The target is a bacterial DUF2442 domain-containing protein.

Target sequence: MDLIPKVVQAVAGENFTVYAYFSDGTIRLLDAKPLLEKGGVFAPLQDAEFFSQRLTVLNDTVAWDVNGDRDPCACVDLDPCEIYESCPAVADPLREVI

Starting minibinder sequence: GKEILKYESMFFKLIPVNGDLKVVRMKIEIVEDDNGRYRVLAEFEEYDGNKPKYIFEIEFEFPSDGSEEISYETYRKIKKKIKEKLIELLEENQ

This is the structural model for those sequences.
Amino acid sequence: MDLIPKVVQAVAGENFTVYAYFSDGTIRLLDAKPLLEKGGVFAPLQDAEFFSQRLTVLNDTVAWDVNGDRDPCACVDLDPCEIYESCPAVADPLREVI
Amino acid sequence: GKEILKYESMFFKLIPVNGDLKVVRMKIEIVEDDNGRYRVLAEFEEYDGNKPKYIFEIEFEFPSDGSEEISYETYRKIKKKIKEKLIELLEENQ
Repeated sequence: MDLIPKVVQAVAGENFTVYAYFSDGTIRLLDAKPLLEKGGVFAPLQDAEFFSQRLTVLNDTVAWDVNGDRDPCACVDLDPCEIYESCPAVADPLREVI
Repeated sequence: GKEILKYESMFFKLIPVNGDLKVVRMKIEIVEDDNGRYRVLAEFEEYDGNKPKYIFEIEFEFPSDGSEEISYETYRKIKKKIKEKLIELLEENQ
């Protein structure tokens, strides 16, 4: 990718995972459990329903809109380069296999 | 000289410090001057629970790649230098 990676879609998977869809067509599977284990700013995400419902894209990356107002300055957002570089590439979970 | 903003971000991440993972919020700002240089500012807020506990920063110059948008290759080199300087800073504070 010639430009800094951008996430265009984020989909919650099972067991506190996130499928991050990048603008170059790459999909990376993030395991959020190490973040959740730290608690603090991540503590609300330890509830599975909250984790999936507040997951969104803000600031061109995987983010949780913890306050419900989509404030890009007040969300919990992750470095997209670390996701792109460190998470395994996976097939699109939303595409049916024919 | 005129400085042009090329990139800015502010993200949460985990960094290893003395065998423990610390939660930080890292802000990066990269501007380009008219002398072919990027000026890089990286600010770190170390979190203890919900509250930032420490704020520290790293600043340096880096050769511009001349592109309209900063390239991923150049950005990775900048992040590598940020990481190296951060390690030095954390070791000095031991």

The structures and effects on binding described here are a prediction model's presumably reasonable guesses, and none has been measured.

## F12M

Binder F12, in the first strand, rests against target V41 and V76, while its backbone hydrogen-bonds to that of D77. Can a flexible methionine stand in for the ring?

The mutant ranks worse than the starting design, which remains the parent sequence. M12 keeps the same partners, but neighbouring binder F11 loses touch with target T61 and P80. A rigid ring may fill this hydrophobic patch more fully.

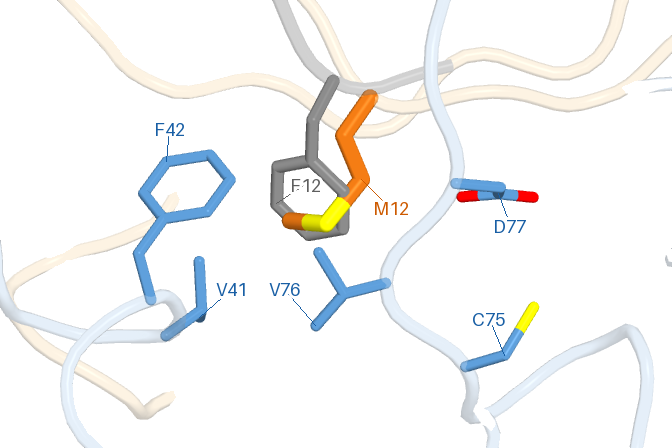
F12M is shown beside target V41, V76 and D77, with the old side chain in gray, the new one in orange and target residues in blue. Only one of the repeated predictions is pictured each time, with dashes for its possible hydrogen bonds; only those that persist from model to model count as bonds in the text.

## Y72H

On the binder's helix, Y72 touches target M1, L3, I4, P5 and Y84 and hydrogen-bonds to E85. What happens with histidine here?

It ranks far worse. H72 still hydrogen-bonds to E85 but no longer reaches target M1 or I4. The smaller, more polar ring probably suits this largely hydrophobic site poorly.

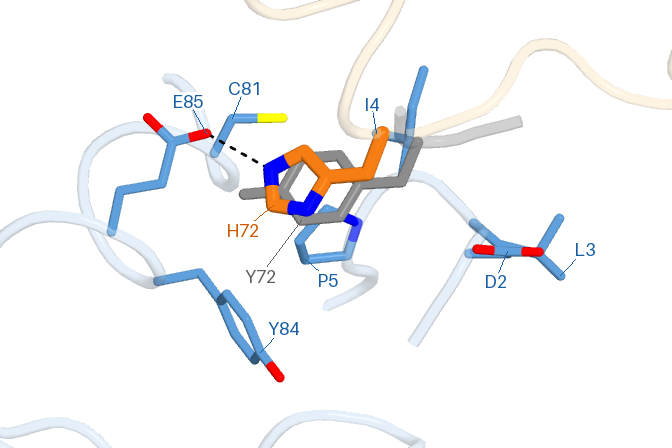
Y72H is shown among target L3, I4, P5, Y84 and E85.

## F11E and K79H

Binder F11 lies across target T61 and the stretch from D77 to P80, and binder K79, on the helix, forms a salt bridge with target D79. How do F11E and K79H fare together?

The pair ranks far worse than the parent sequence. E11 brings a negative charge close to target D79, while H79 hardly reaches that aspartate. Repulsion, the missing ring and the lost salt bridge could all contribute, and this mutant cannot separate them.

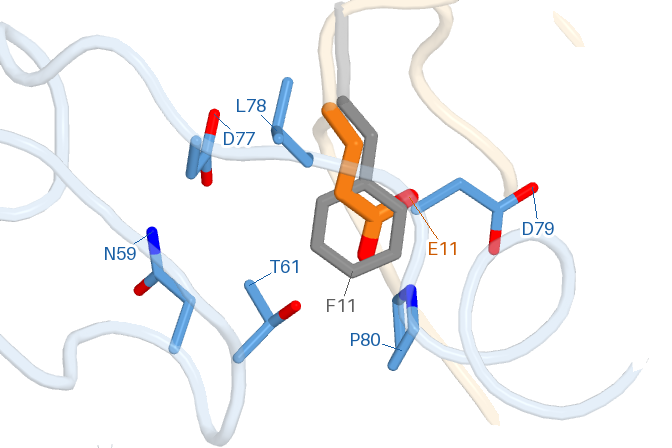
F11E is shown with target T61, D77, L78, D79 and P80.

## L14I and Y75K

L14 in the binder's first strand meets target L35 and K38, and Y75 on its helix meets target I4 and C81. What follows from making them isoleucine and lysine?

This mutant ranks far worse. It cannot be placed on the target with confidence, so its contacts are unknown. Altered branching at position 14 or a charge in the nonpolar site of position 75 might be responsible.

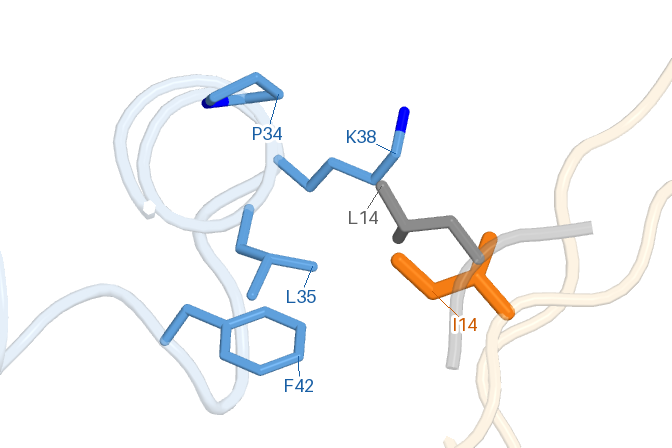
L14I is shown near target L35, K38 and F42.

## L21N

Binder L21, in the second strand, hydrogen-bonds to target K38 through its backbone. Does swapping its side chain for asparagine matter?

The ranking is about the same, and the parent sequence is kept. N21 makes the same bond, which probably explains the tolerance, since a backbone interaction asks little of the side chain.

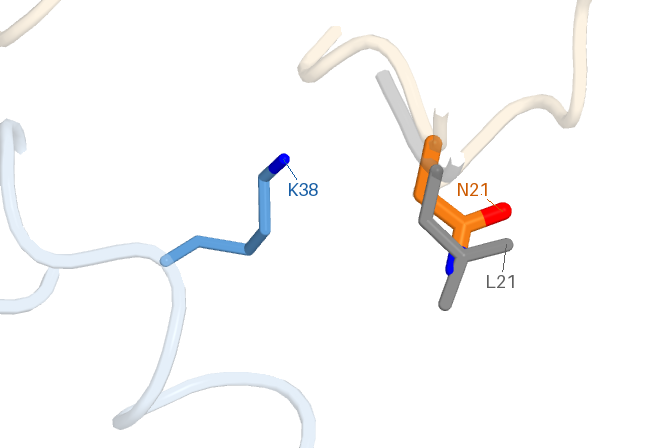
L21N is shown next to target K38.

## F11L

Binder F11 spreads its ring over target T61, D77, L78, D79 and P80. Is leucine, also hydrophobic, a fair exchange?

Leucine ranks far worse. L11 touches only D77 and D79, and elsewhere binder Y7 leaves target I4 and binder D20 loses its salt bridge to target K38. Hydrophobicity alone seems insufficient here, perhaps because a broad, flat ring covers this stretch better than a branched chain does.

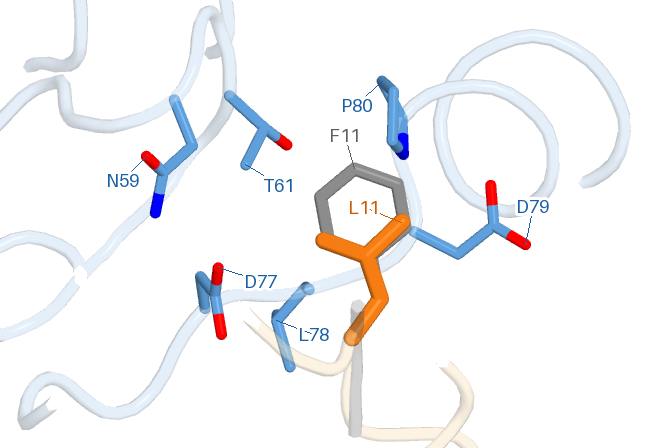
F11L is shown against target T61, D77, L78, D79 and P80.

## F12Y and K79R

F12Y adds a hydroxyl to the binder ring beside target V41 and V76, and K79R lengthens the basic residue paired with target D79. Where does this combination land?

It ranks about level with the parent sequence and is not carried forward. Y12 keeps its contacts and adds target F42. R79 trades D79 for salt bridges with target E82 and E85 and touches C81, while binder K13 loses its own bridge to E82. The gains and losses may cancel.

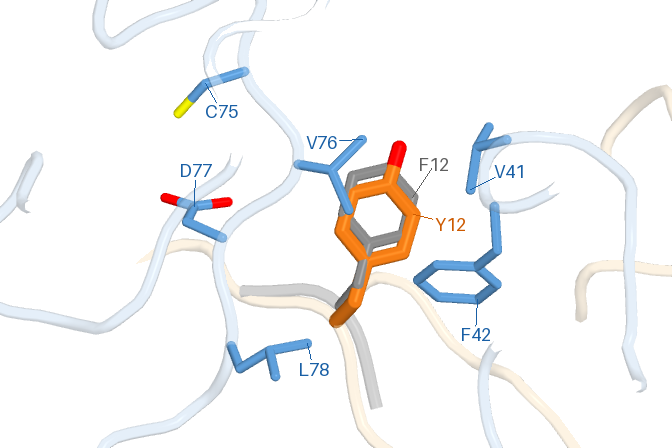
F12Y is shown with target V41, F42, V76 and D77.

## I4R and M10R

In the binder's first strand, I4 has no lasting contact with the target, and M10 only grazes target D77. What do arginines at both positions do?

The mutant ranks better and becomes the parent sequence. R10 forms a salt bridge with target D77 and a hydrogen bond to the backbone of P72, while R4 finds no steady partner. A positive charge beside this acidic stretch is a plausible explanation, though neither mutation is tested alone. The gain comes despite binder F11 losing target T61 and P80, and binder D20 losing target K38.

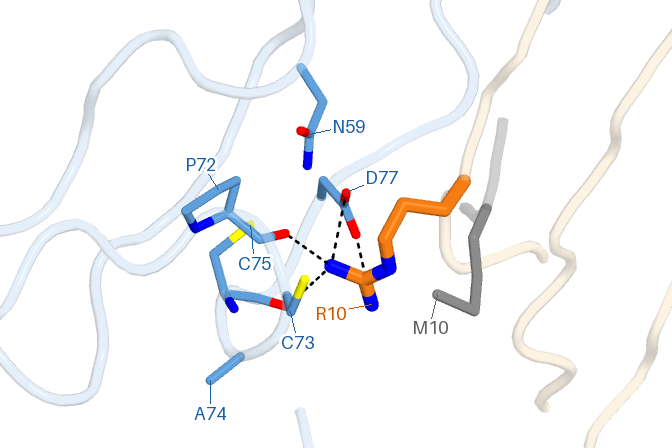
M10R is shown near target N59, P72, C73 and D77.

## K13T

Further along that strand, binder K13 forms salt bridges with target D79 and E82. How does a short, uncharged threonine compare?

Threonine ranks better, so K13T joins I4R and M10R in the parent sequence. T13 hydrogen-bonds to target E82, and binder R10 gains a hydrogen bond to the backbone of target C73. The contacts do not fully explain why giving up salt bridges helps. Threonine favours strand conformations and may steady the segment that pairs with the target.

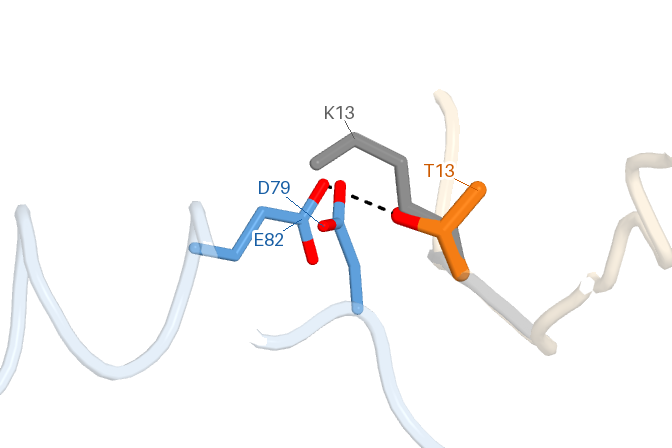
K13T is shown beside target D79 and E82.

## Y72F

Binder Y72 now sits among target D2, L3, I4, P5, C81 and Y84, still hydrogen-bonded to E85. What if it becomes phenylalanine and loses its hydroxyl?

The ranking hardly moves, and the parent sequence keeps tyrosine. F72 loses the hydrogen bond to E85 but retains all its neighbours. Histidine kept that bond and ranked far worse, so the large hydrophobic ring appears to be what matters.

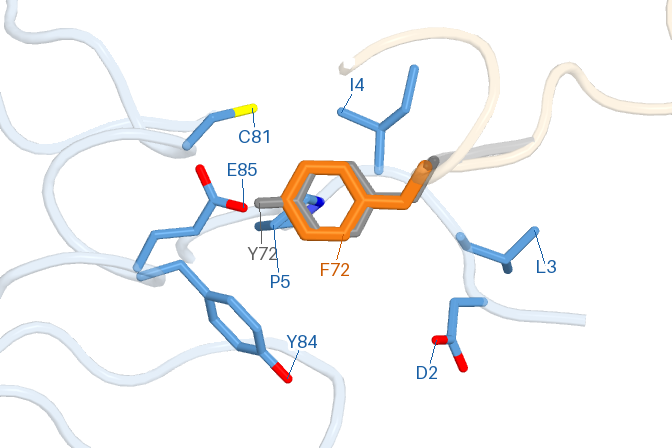
Y72F is shown among target L3, I4, P5, Y84 and E85.

## R76K

R76, on the binder's helix, makes only glancing contact with target E85. Does lysine behave differently?

The two rank about the same, and arginine stays. K76 is just as loosely engaged with E85, as might be expected of a swap that preserves charge at the edge of an interface.

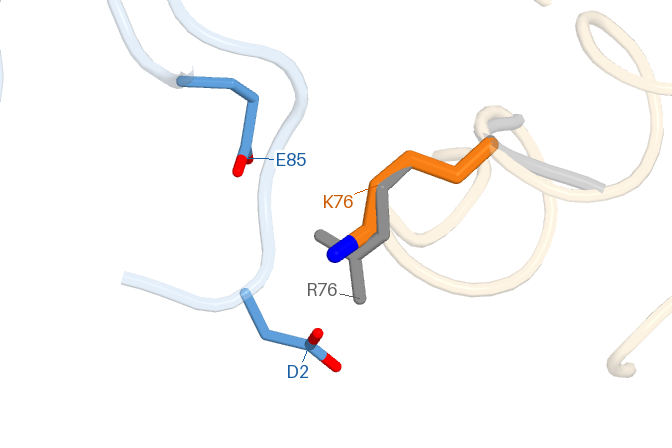
R76K is shown with target D2 and E85.

## R39H and Y72F

Binder R39, in the third strand, has no steady partner on the target, whereas Y72 lies between the target's N-terminal residues and its helix bearing E85. What comes of combining R39H with Y72F?

The result is roughly a tie, and neither mutation is adopted. H39 makes no lasting contact either, and F72 keeps most of its packing without the hydrogen bond to E85. Since Y72F alone also ties, R39H seems to have little effect.

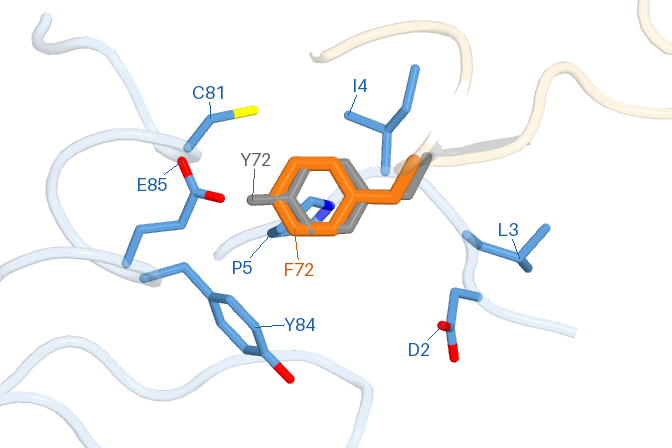
Y72F is shown with target I4, P5, C81, Y84 and E85.

## N50D

N50, in a binder loop, leans against target G40 and V41. How does the site respond to a negatively charged aspartate?

The mutant ranks alongside the parent sequence, which stays as it is. D50 touches the same residues, and binder D20 regains its salt bridge with target K38. The similar shapes of aspartate and asparagine may be all this contact needs.

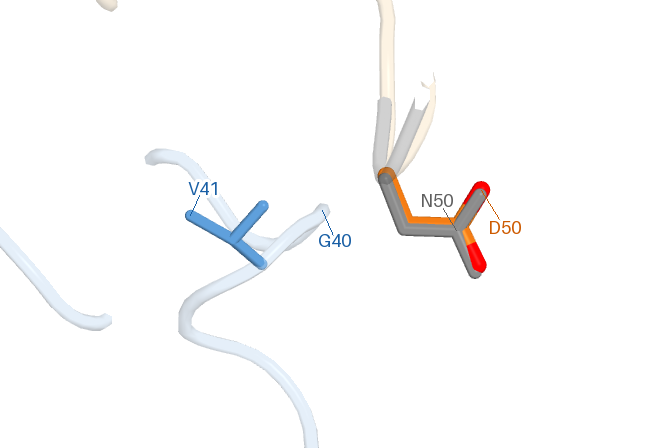
N50D is shown beside target G40 and V41.

## L21E

Binder L21 holds target K38 through a backbone hydrogen bond. What happens when glutamate offers that lysine an opposite charge?

The ranking is essentially unchanged, so leucine remains. E21 forms a salt bridge with K38 in place of the backbone bond, while binder V23 loses touch with K38 and binder R10 loses its hydrogen bond to target C73. The new bridge may merely offset these losses.

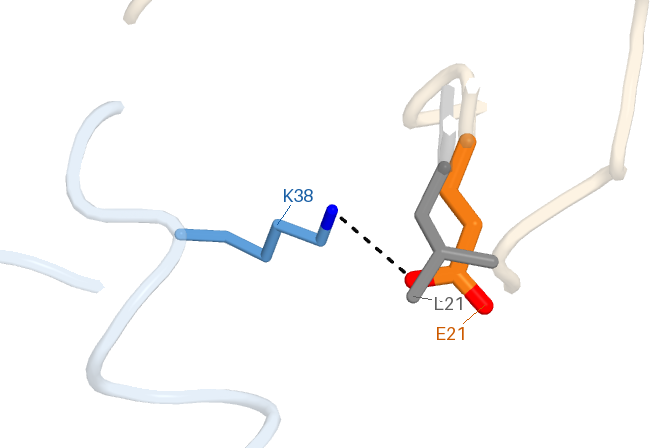
L21E is shown next to target K38.

## G1S

G1, at the binder's N terminus, makes no sustained contact with the target. Does serine change anything?

It ranks about the same and is not kept. S1 also lacks a steady partner, which probably accounts for the result.

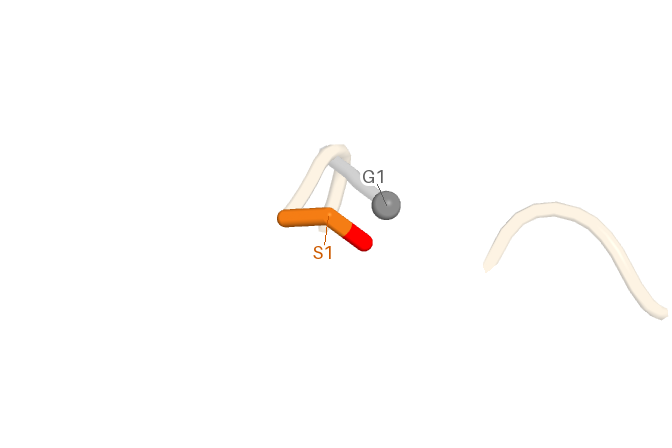
G1S is shown with no target residue close enough to draw.

## F11Y and F12Y

In the parent sequence, binder F11 touches target L78 and D79, and F12 touches V41 and V76. What if both become tyrosine?

Together they rank worse and are set aside. Y11 adds target D77 and Y12 adds F42, so the contacts offer no clear explanation. F12Y was tolerated alongside K79R in an earlier parent sequence, which casts suspicion on F11Y without isolating it. Partly burying the hydroxyls without good partners could carry a cost.

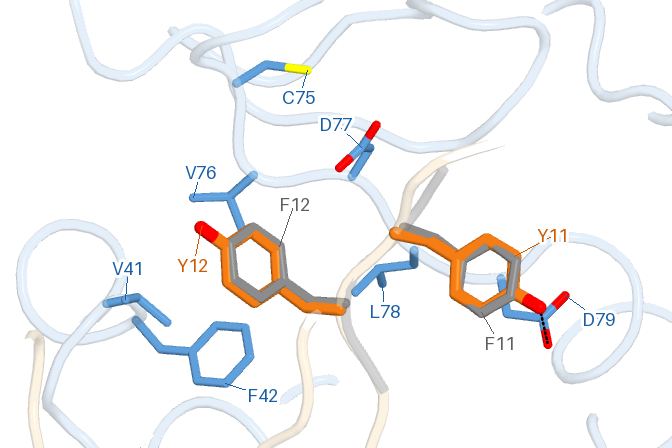
F11Y and F12Y are shown with target V41, F42, V76, D77, L78 and D79.

## F12A

Binder F12 offers a ring to target V41 and V76 and a backbone hydrogen bond to D77. Is alanine enough at this position?

Alanine ranks worse, and phenylalanine stays. A12 keeps the backbone bond and touches target F42 but loses both valines, and binder N50 loses target G40 and V41. As with methionine, the likely cause is that the patch is less well filled without a ring.

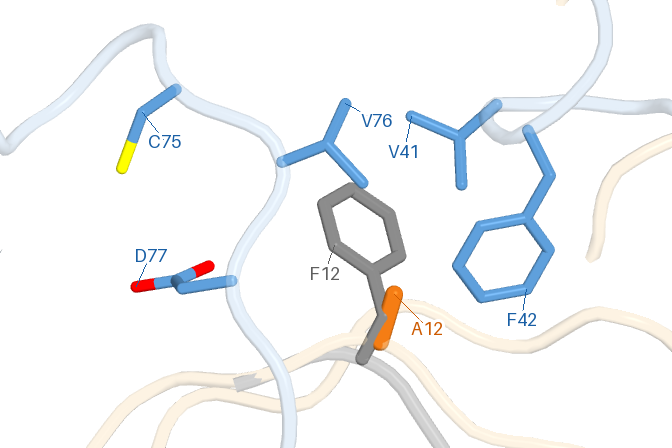
F12A is shown near target V41, F42, V76 and D77.

## What the predictions favour

The best design overall carries I4R, M10R and K13T. It ranks better than the starting design, and its interface is predicted with confidence.

Final sequence: GKERLKYESRFFTLIPVNGDLKVVRMKIEIVEDDNGRYRVLAEFEEYDGNKPKYIFEIEFEFPSDGSEEISYETYRKIKKKIKEKLIELLEENQ

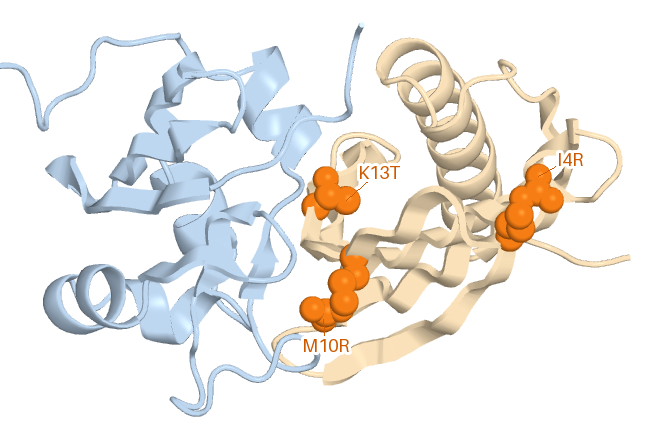
The final complex is shown with the target in pale blue, the binder in pale orange and the side chains that differ from the start as orange spheres.

The predictions favour a binder strand that pairs with the backbone of target D77 and carries phenylalanines at positions 11 and 12, the first over target L78 and D79 and the second against V41 and V76. Around these, they favour threonine at 13, facing target E82, and arginine at 10, facing D77, although that arginine is assessed only together with R4.

On the binder's helix, position 72 calls for a large aromatic ring, either tyrosine or phenylalanine. Binder L14 and Y75, which make packing contacts, and K79, which pairs with target D79, also seem worth keeping, though each is changed only alongside another mutation. Binder positions 1, 21, 39, 50 and 76 tolerate the substitutions tried.

The predictions argue against giving up the rings at 11 and 12, making both tyrosine, or putting histidine at 72, and probably against placing an acid beside target D79. An added salt bridge does not by itself promise stronger predicted binding.